# Side-chain changes in a minibinder against a uracil-DNA glycosylase-like domain

A histidine, set in a loop just ahead of a proline, stands out at a largely hydrophobic site on the target, a uracil-DNA glycosylase-like domain-containing protein from Ktedonobacterales. Every structure and binding effect described here is a computational prediction, with no experimental measurement behind it.

Target sequence: MRILQPKVVLLVGTMAIEAFCGKIKLEDCIGSYIDADGTLFLPLPHPSGVSRWLNDPAHKKLHQRALMLLADWRNRYNL

Starting minibinder, 82 residues: MKISDEEFDKMMKEAIEKYRKKREEGLLYVAVDESVLKMSYEEKKKAFEELFNILKSDEPEYKKAEAYADLLYLIVGSAEEN

In silico complex, binder last:
């Protein structure tokens, strides 16, 4: 009768991402996700720095992929 | 684009409540940097306005993941658990 552990964890900002993923460039992890024991982890950039990070067109694509994943999971898992 | 303080306060209240419910249901957790938790009201509003500009770049994947999950459930239940 216990509530299950979270289905989705959002990792927001470099420190949170590094705590889980290790030292990695944001461009190498944002836009993908990690499935760890049935829990889905989604790296996301720091919200105050999003526009600066998005000045690079490649980063815009990565951010868009991350948002598409989030949208899919919000629909699928009622987030 | 700019959002009025009144409109932002309304969005904030709604997002905080939404996050509390999702967390209570065991569906979602948001882990953030300390610097994210310490964002001022003005920094949160600016971040939301910048995200709003991304939305107007005209892609409703599904309303850009519903306003970036209501700007991370307005910044994690307004700086802490409930």
């Amino acid at each position: 009768m216990r509530i299950l552990q979270p289905k989705v964890v959002l990792l927001v900002g470099t420190m949170a991402i590094e705590a889980f993923c290790g030292k990695i460039k944001l461009e190498d992890c944002i836009g993908s996700y990690i499935d760890a024991d049935g829990t889905l982890f989604l790296p996301l950039p720091h919200p105050s720095g999003v526009s600066r990070w998005l000045n690079d067109p490649a980063h815009k694509k990565l951010h868009q992929r991350a948002l598409m994943l989030l949208a899919d999971w919000r629909n699928r898992y009622n987030l | 684009m700019k959002i009025s303080d009144e409109e932002f306060d309304k969005m904030m209240k709604e997002a905080i409540e939404k996050y509390r419910k999702k967390r209570e249901e065991g569906l979602l957790y948001v882990a953030v940097d300390e610097s994210v938790l310490k964002m001022s009201y003005e920094e949160k509003k600016k971040a939301f306005e910048e995200l709003f500009n991304i939305l107007k770049s005209d892609e409703p994947e599904y309303k850009k993941a519903e306003a970036y999950a209501d700007l991370l459930y307005l910044i994690v239940g307004s700086a802490e658990e409930n």

In the starting model, binder residues 27 to 33 form a loop that runs along the target strand from Val8 to Val12, joined to it by backbone hydrogen bonds. Binder Val36 and Met39 rest against target His46 and Pro47, and the binder's third helix reaches target Leu44 and Leu67. Each candidate carries changes to the incumbent, the best binder so far, and is compared with it.

## Valine 30 to arginine, alanine 69 to lysine

If valine 30 to arginine and alanine 69 to lysine are engineered into the binder, the target is predicted to find it a far looser partner. Binder Val30, in the loop, rests on target Leu10, while Ala69, in the third helix, grazes target Leu70. The candidate cannot be placed reliably. Long, charged side chains probably suit these nonpolar surroundings poorly, though either could be responsible.

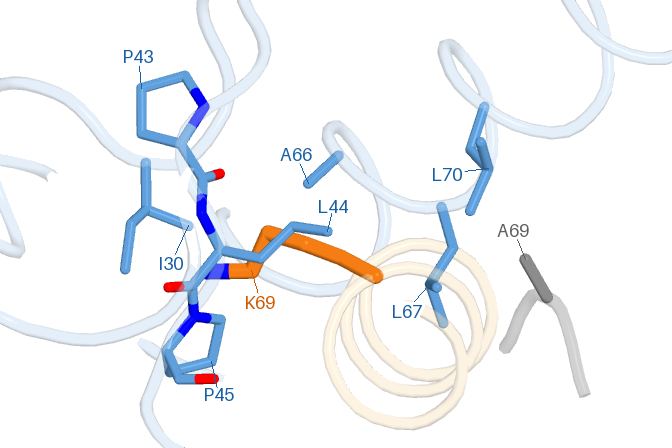
Alanine 69 to lysine, laid onto the incumbent's pose near target Leu44, Leu67 and Leu70, with the old side chain gray, the new one orange and target residues blue. Dashes in these pictures mark polar contacts in a single prediction; the text follows the consensus of the predictions, so the two can differ.

## Leucine 27 to tryptophan, leucine 71 to tryptophan

Versus the incumbent, the candidate with leucine 27 to tryptophan and leucine 71 to tryptophan is predicted to bind worse. Binder Trp27 keeps the loop's backbone bonds to target Lys7 and Val8 and adds packing on target Lys7 and Tyr77. Position 71, in the third helix, has no lasting contact either way. Elsewhere, binder Glu50 loses its hydrogen bond to target Ser51, so the added bulk may disturb the fit.

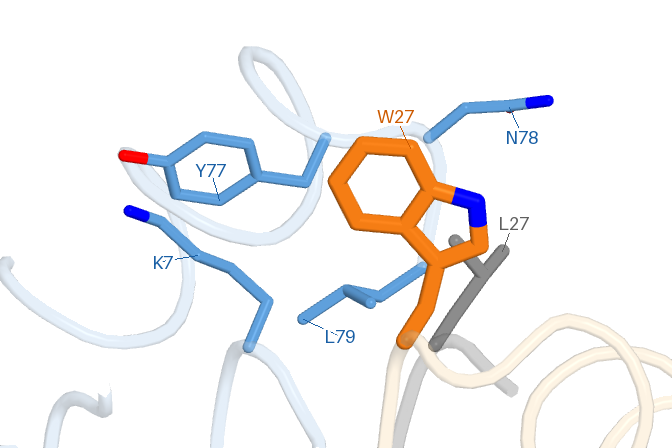
Leucine 27 to tryptophan, with target Lys7, Tyr77, Asn78 and Leu79.

## Leucine 28 to glycine, alanine 31 to methionine

Setting leucine 28 to glycine and alanine 31 to methionine against the incumbent, the predicted advantage lies heavily with the incumbent. Binder Leu28 covers target Val8 and Leu10, and Ala31 bonds through its backbone to target Leu10 and Val12. No dependable pose emerges for the candidate. Glycine may strip away hydrophobic cover and slacken the loop, while methionine may crowd the strand.

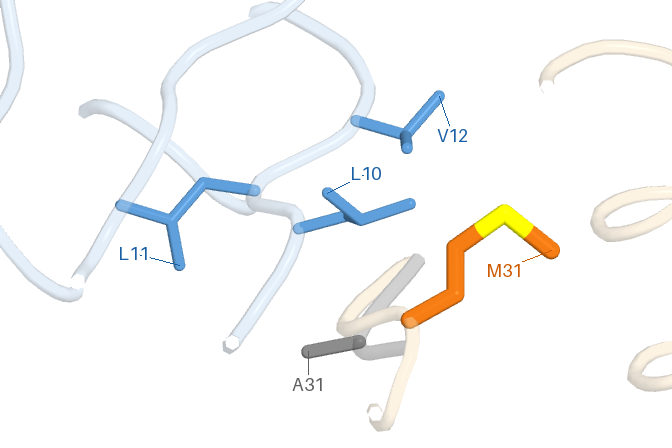
Alanine 31 to methionine, with target Leu10, Leu11 and Val12.

## Alanine 31 to proline, leucine 72 to isoleucine

For alanine 31 to proline with leucine 72 to isoleucine, the computed binding verdict is favorable. Proline, which lacks an amide hydrogen, gives up the backbone bonds of binder Ala31 and settles against target Val9 and Phe20. In the third helix, Leu72 lay on target Val12, whereas Ile72 only brushes target Leu10.

The pose shifts, bringing binder Tyr73 onto target Val12 and Pro47. New hydrophobic packing plausibly outweighs the lost bonds, although neither change is isolated. Both pass into the new incumbent.

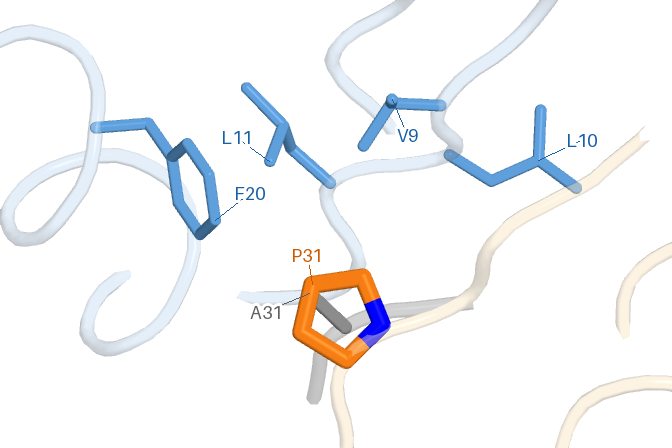
Alanine 31 to proline, with target Val9, Leu10, Leu11 and Phe20.

## Proline 60 to glutamate, glycine 77 to leucine

With proline 60 to glutamate and glycine 77 to leucine, binding to the target rises, according to the model. Neither binder position, the first in a loop and the second in the third helix, holds a steady contact before or after. Binder Glu61 gains target Met68 while Ala65 leaves target Ala71, an exchange that explains little. Leucine may stabilize the helix better than glycine. Both changes are carried forward.

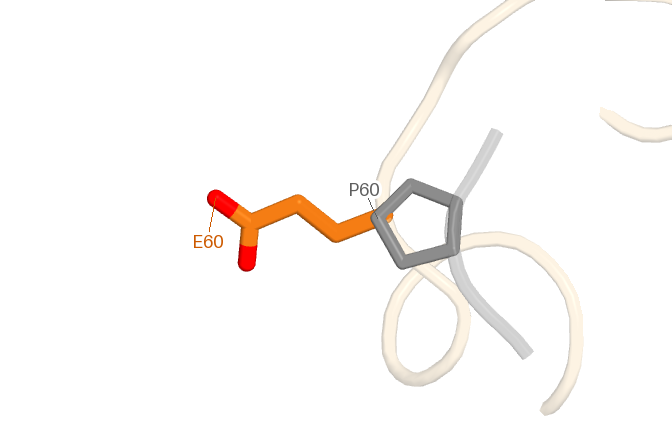
Proline 60 to glutamate, with no target residue close enough to be drawn.

## Tyrosine 29 to valine, aspartate 70 to tryptophan

Following tyrosine 29 to valine and aspartate 70 to tryptophan, predicted affinity decreases relative to the incumbent. Binder Val29 preserves the loop's backbone bonds and its contact with target Pro6, but loses the tyrosine's packing on target Val9. Trp70, in the third helix, meets target Pro47 as aspartate did. The smaller side chain at 29 is a plausible cause, though tryptophan may contribute.

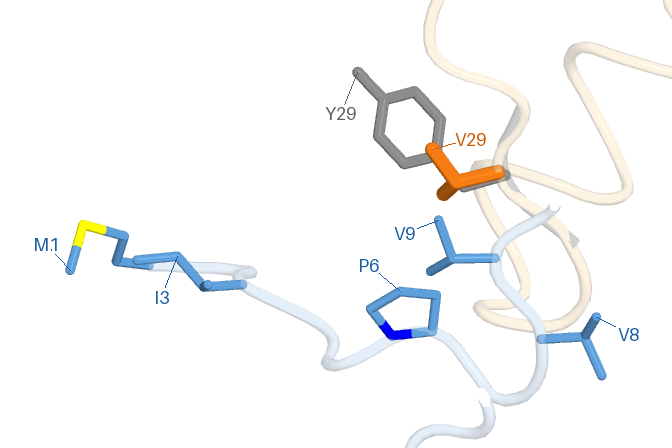
Tyrosine 29 to valine, with target Ile3, Pro6, Val8 and Val9.

## Glutamate 66 to isoleucine, alanine 69 to tyrosine

If glutamate 66 to isoleucine and alanine 69 to tyrosine are built into the third helix, the target is expected to find the binder an essentially unchanged partner. Binder Ile66 lies on target His63 and Leu67, as glutamate did. Where Ala69 made only glancing contact, tyrosine packs against target Val12, Leu44, Pro47, Leu67 and Leu70 and hydrogen-bonds to the backbone of target Pro45. There is apparently room for a ring, yet filling it brings no net gain, and the incumbent stays.

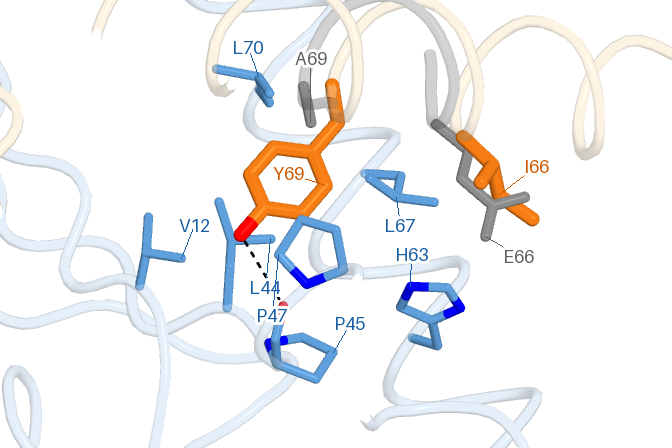
Alanine 69 to tyrosine and glutamate 66 to isoleucine, with target Val12, Leu44, Pro47, His63, Leu67 and Leu70.

## Glutamate 61 to alanine, tyrosine 62 to alanine

Versus the incumbent, glutamate 61 to alanine with tyrosine 62 to alanine is predicted to bind far worse. At the start of the third helix, binder Glu61 leans on target Met68 and Tyr62 on target Gln64. With both shortened, the model finds no trustworthy arrangement. Alanine probably cannot bridge the gap to the target's helix, though the two losses cannot be separated.

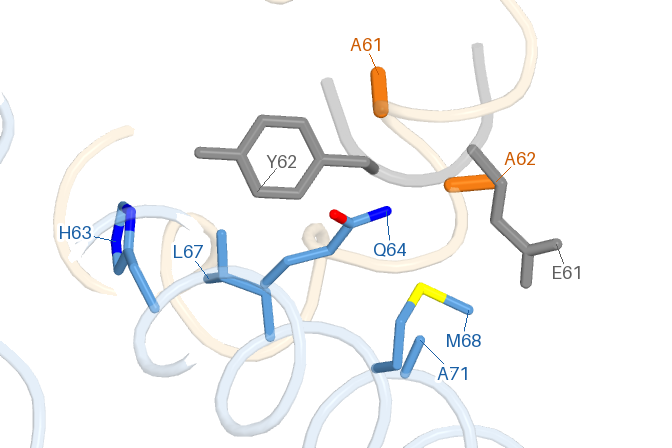
Tyrosine 62 to alanine and glutamate 61 to alanine, laid onto the incumbent's pose beside target His63, Gln64, Leu67 and Met68.

## Leucine 27 to aspartate, tyrosine 68 to valine

Between the incumbent and leucine 27 to aspartate with tyrosine 68 to valine, predicted binding is roughly a tie. Binder Asp27 retains the bond to target Val8, which uses only the backbone. In the third helix, Val68 still meets target Arg74 but loses the tyrosine's packing on target Leu70 and its bond to the backbone of target Leu79. Those contacts seem dispensable. Neither change is kept.

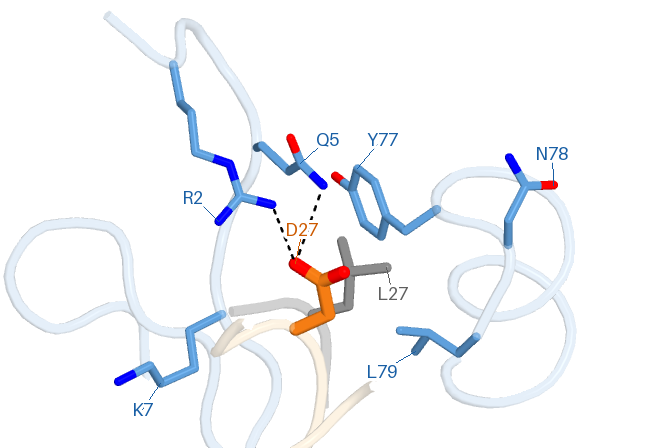
Leucine 27 to aspartate, with target Arg2, Gln5, Lys7 and Tyr77.

## Leucine 27 to phenylalanine, tyrosine 68 to tryptophan

For leucine 27 to phenylalanine with tyrosine 68 to tryptophan, the computed verdict on binding is neutral. Binder Phe27 again bonds through its backbone to target Val8. Trp68 stays on target Leu70 and Arg74 and trades the hydrogen bond to target Leu79 for packing against it. Both positions appear to accept quite different side chains, and the incumbent stands.

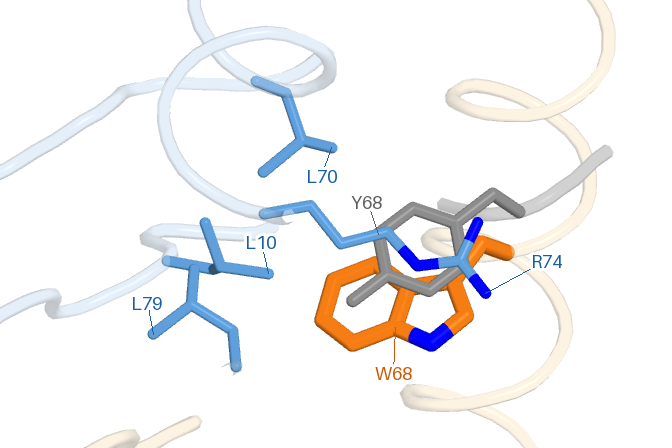
Tyrosine 68 to tryptophan, with target Leu10, Leu70, Arg74 and Leu79.

## Leucine 27 to alanine, glutamate 61 to lysine

With leucine 27 to alanine and glutamate 61 to lysine, modelled binding drops sharply. Binder Leu27 supplied a backbone bond to target Val8, and Glu61 touched target Met68, but the candidate has no credible pose. Since position 27 tolerates aspartate and phenylalanine, suspicion falls on the charge reversal at 61. Other candidates lose the Met68 contact harmlessly, so the glutamate may matter more for the binder's own helix, whose start favors negative charge.

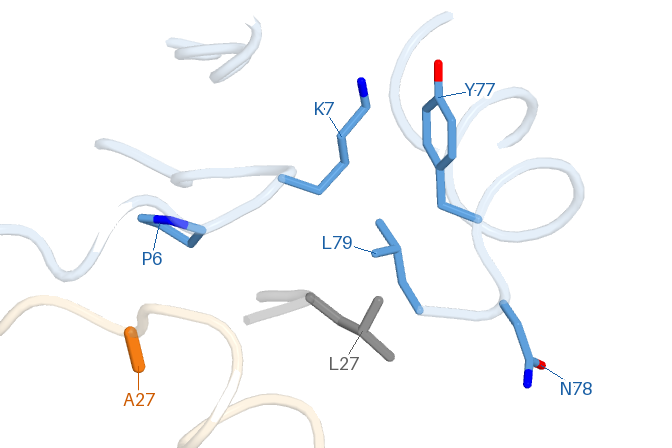
Leucine 27 to alanine, laid onto the incumbent's pose near target Pro6, Lys7, Tyr77 and Leu79.

## Glycine 26 to leucine, leucine 28 to isoleucine

After glycine 26 to leucine and leucine 28 to isoleucine, predicted affinity falls far below the incumbent's. Binder Gly26 bonds through its backbone to target Lys7, and Leu28 sits on target Val8 and Leu10. The candidate's placement is too uncertain to yield contacts. The turn into the loop may need glycine's flexibility, or isoleucine's branch near the backbone may fit badly.

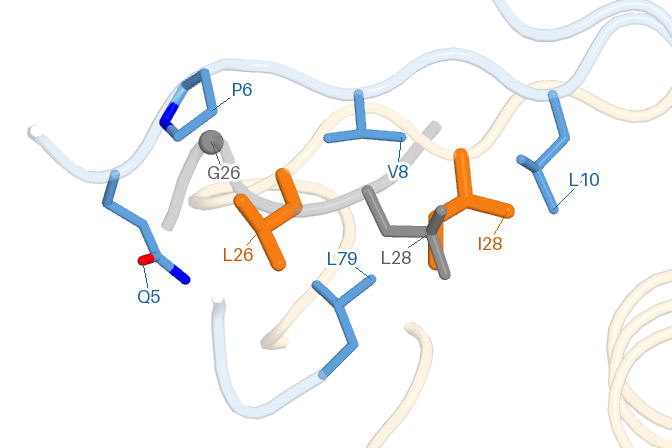
Glycine 26 to leucine and leucine 28 to isoleucine, with target Gln5, Pro6, Val8, Leu10 and Leu79.

## Lysine 22 to methionine, leucine 28 to glutamate

If lysine 22 to methionine and leucine 28 to glutamate are introduced, the target is predicted to find the binder a much looser partner. Binder Lys22, in the first helix, packs on target Leu79 and hydrogen-bonds to its backbone, which methionine's side chain cannot do. Glutamate at 28 would press a charge against target Val8 and Leu10. Either could explain why no convincing pose is found.

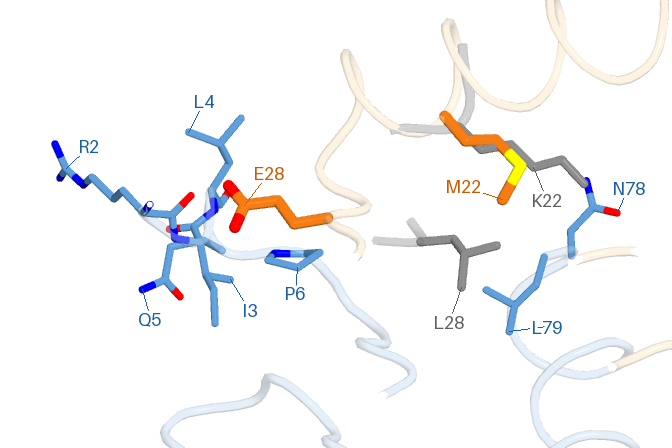
Leucine 28 to glutamate and lysine 22 to methionine, laid onto the incumbent's pose near target Leu4, Pro6, Asn78 and Leu79.

## Glutamate 60 to proline, isoleucine 72 to leucine

Versus the incumbent, glutamate 60 to proline with isoleucine 72 to leucine is predicted to bind about equally well. Both restore starting residues. Binder position 60 still has no steady contact, and Leu72 skims target Leu10, where isoleucine by now packs. This suggests that the earlier gains owe more to binder Pro31 and Leu77 than to their companions. The incumbent keeps Glu60 and Ile72.

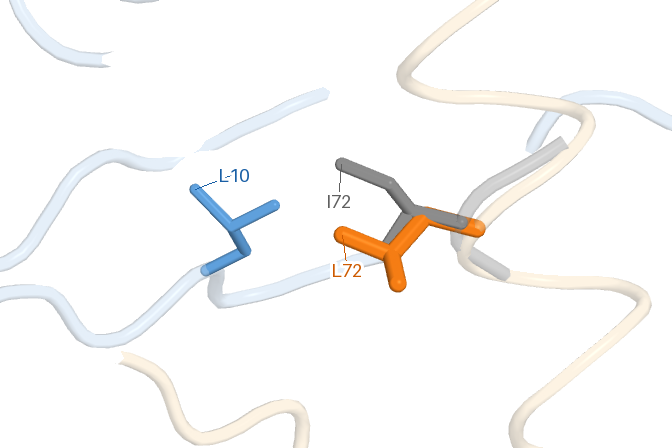
Isoleucine 72 to leucine, with target Leu10.

## Leucine 55 to isoleucine, glutamate 66 to serine

Setting leucine 55 to isoleucine and glutamate 66 to serine against the incumbent, the predicted advantage goes to the candidate. Binder position 55, in the second helix, has no sustained contact with either side chain. Ser66 only grazes target His63 and Leu67, where glutamate packed.

Meanwhile, binder Tyr62 gains target His63, and Tyr68 moves its hydrogen bond from target Leu79 to Arg74. The helix may seat better, but the same contacts appear in the neutral Ile66 candidate, so they do not settle the cause. Both changes enter the incumbent.

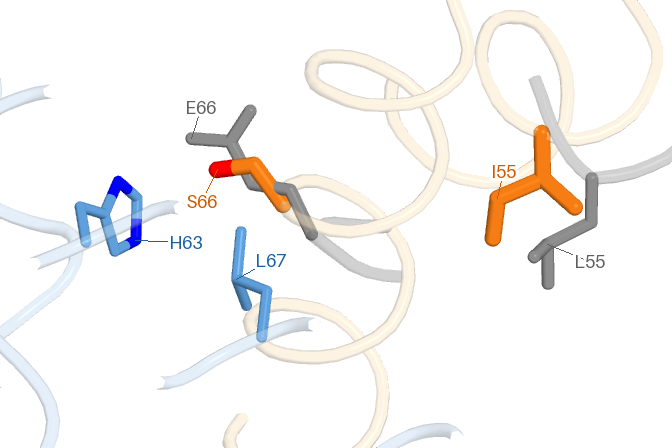
Glutamate 66 to serine and leucine 55 to isoleucine, with target His63 and Leu67.

## Glutamate 25 to methionine, leucine 28 to alanine

For glutamate 25 to methionine with leucine 28 to alanine, the computed binding verdict is strongly unfavorable. Binder position 25, in the first helix, has no stable contact before or after. Leu28 nestles among target Val8, Leu10 and Leu79, whereas alanine makes only faint contact with target Pro6, Val8 and Leu79. The emptied hydrophobic space is the likeliest cause, consistent with the other replacements at 28.

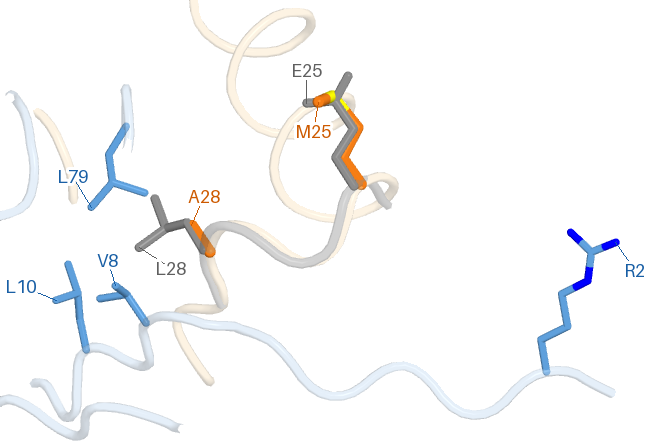
Leucine 28 to alanine and glutamate 25 to methionine, with target Arg2, Val8, Leu10 and Leu79.

## The resulting design and its interface

The best design is the candidate that introduces Ile55 and Ser66, and it also carries Pro31, Glu60, Ile72 and Leu77. It is predicted to bind far better than the starting binder, through a confidently modelled interface.

Its sequence: MKISDEEFDKMMKEAIEKYRKKREEGLLYVPVDESVLKMSYEEKKKAFEELFNIIKSDEEEYKKASAYADLIYLIVLSAEEN

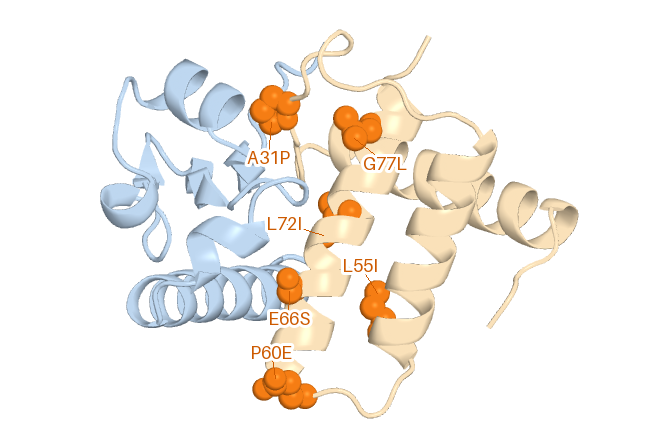
The whole final complex, with the target pale blue, the binder pale orange and side chains that differ from the start as orange spheres.

The predictions favor a binder loop that pairs its backbone with target Lys7, Val8 and Leu10 and covers that strand with hydrophobic side chains. Leucine at binder position 28 has the strongest support, since every replacement fares much worse, although always alongside another change. The favored loop also has glycine at 26, tyrosine at 29 over target Pro6 and Val9, valine at 30 on target Leu10, and proline at 31 against target Val9 and Phe20.

Around this core, binder Lys22 holds the target's C-terminal end, Tyr62 lies along target His63, Gln64 and Leu67, and Tyr73 packs on target Val12, His46 and Pro47 while hydrogen-bonding to the histidine. Binder positions 27 and 68 appear more permissive, and serine suffices at 66. The predictions argue against placing charges on the hydrophobic strand, shrinking binder Leu28 or Tyr29, and giving up the Glu61 and Tyr62 pair, and they show no consistent reward for bulk added merely to enlarge the contact.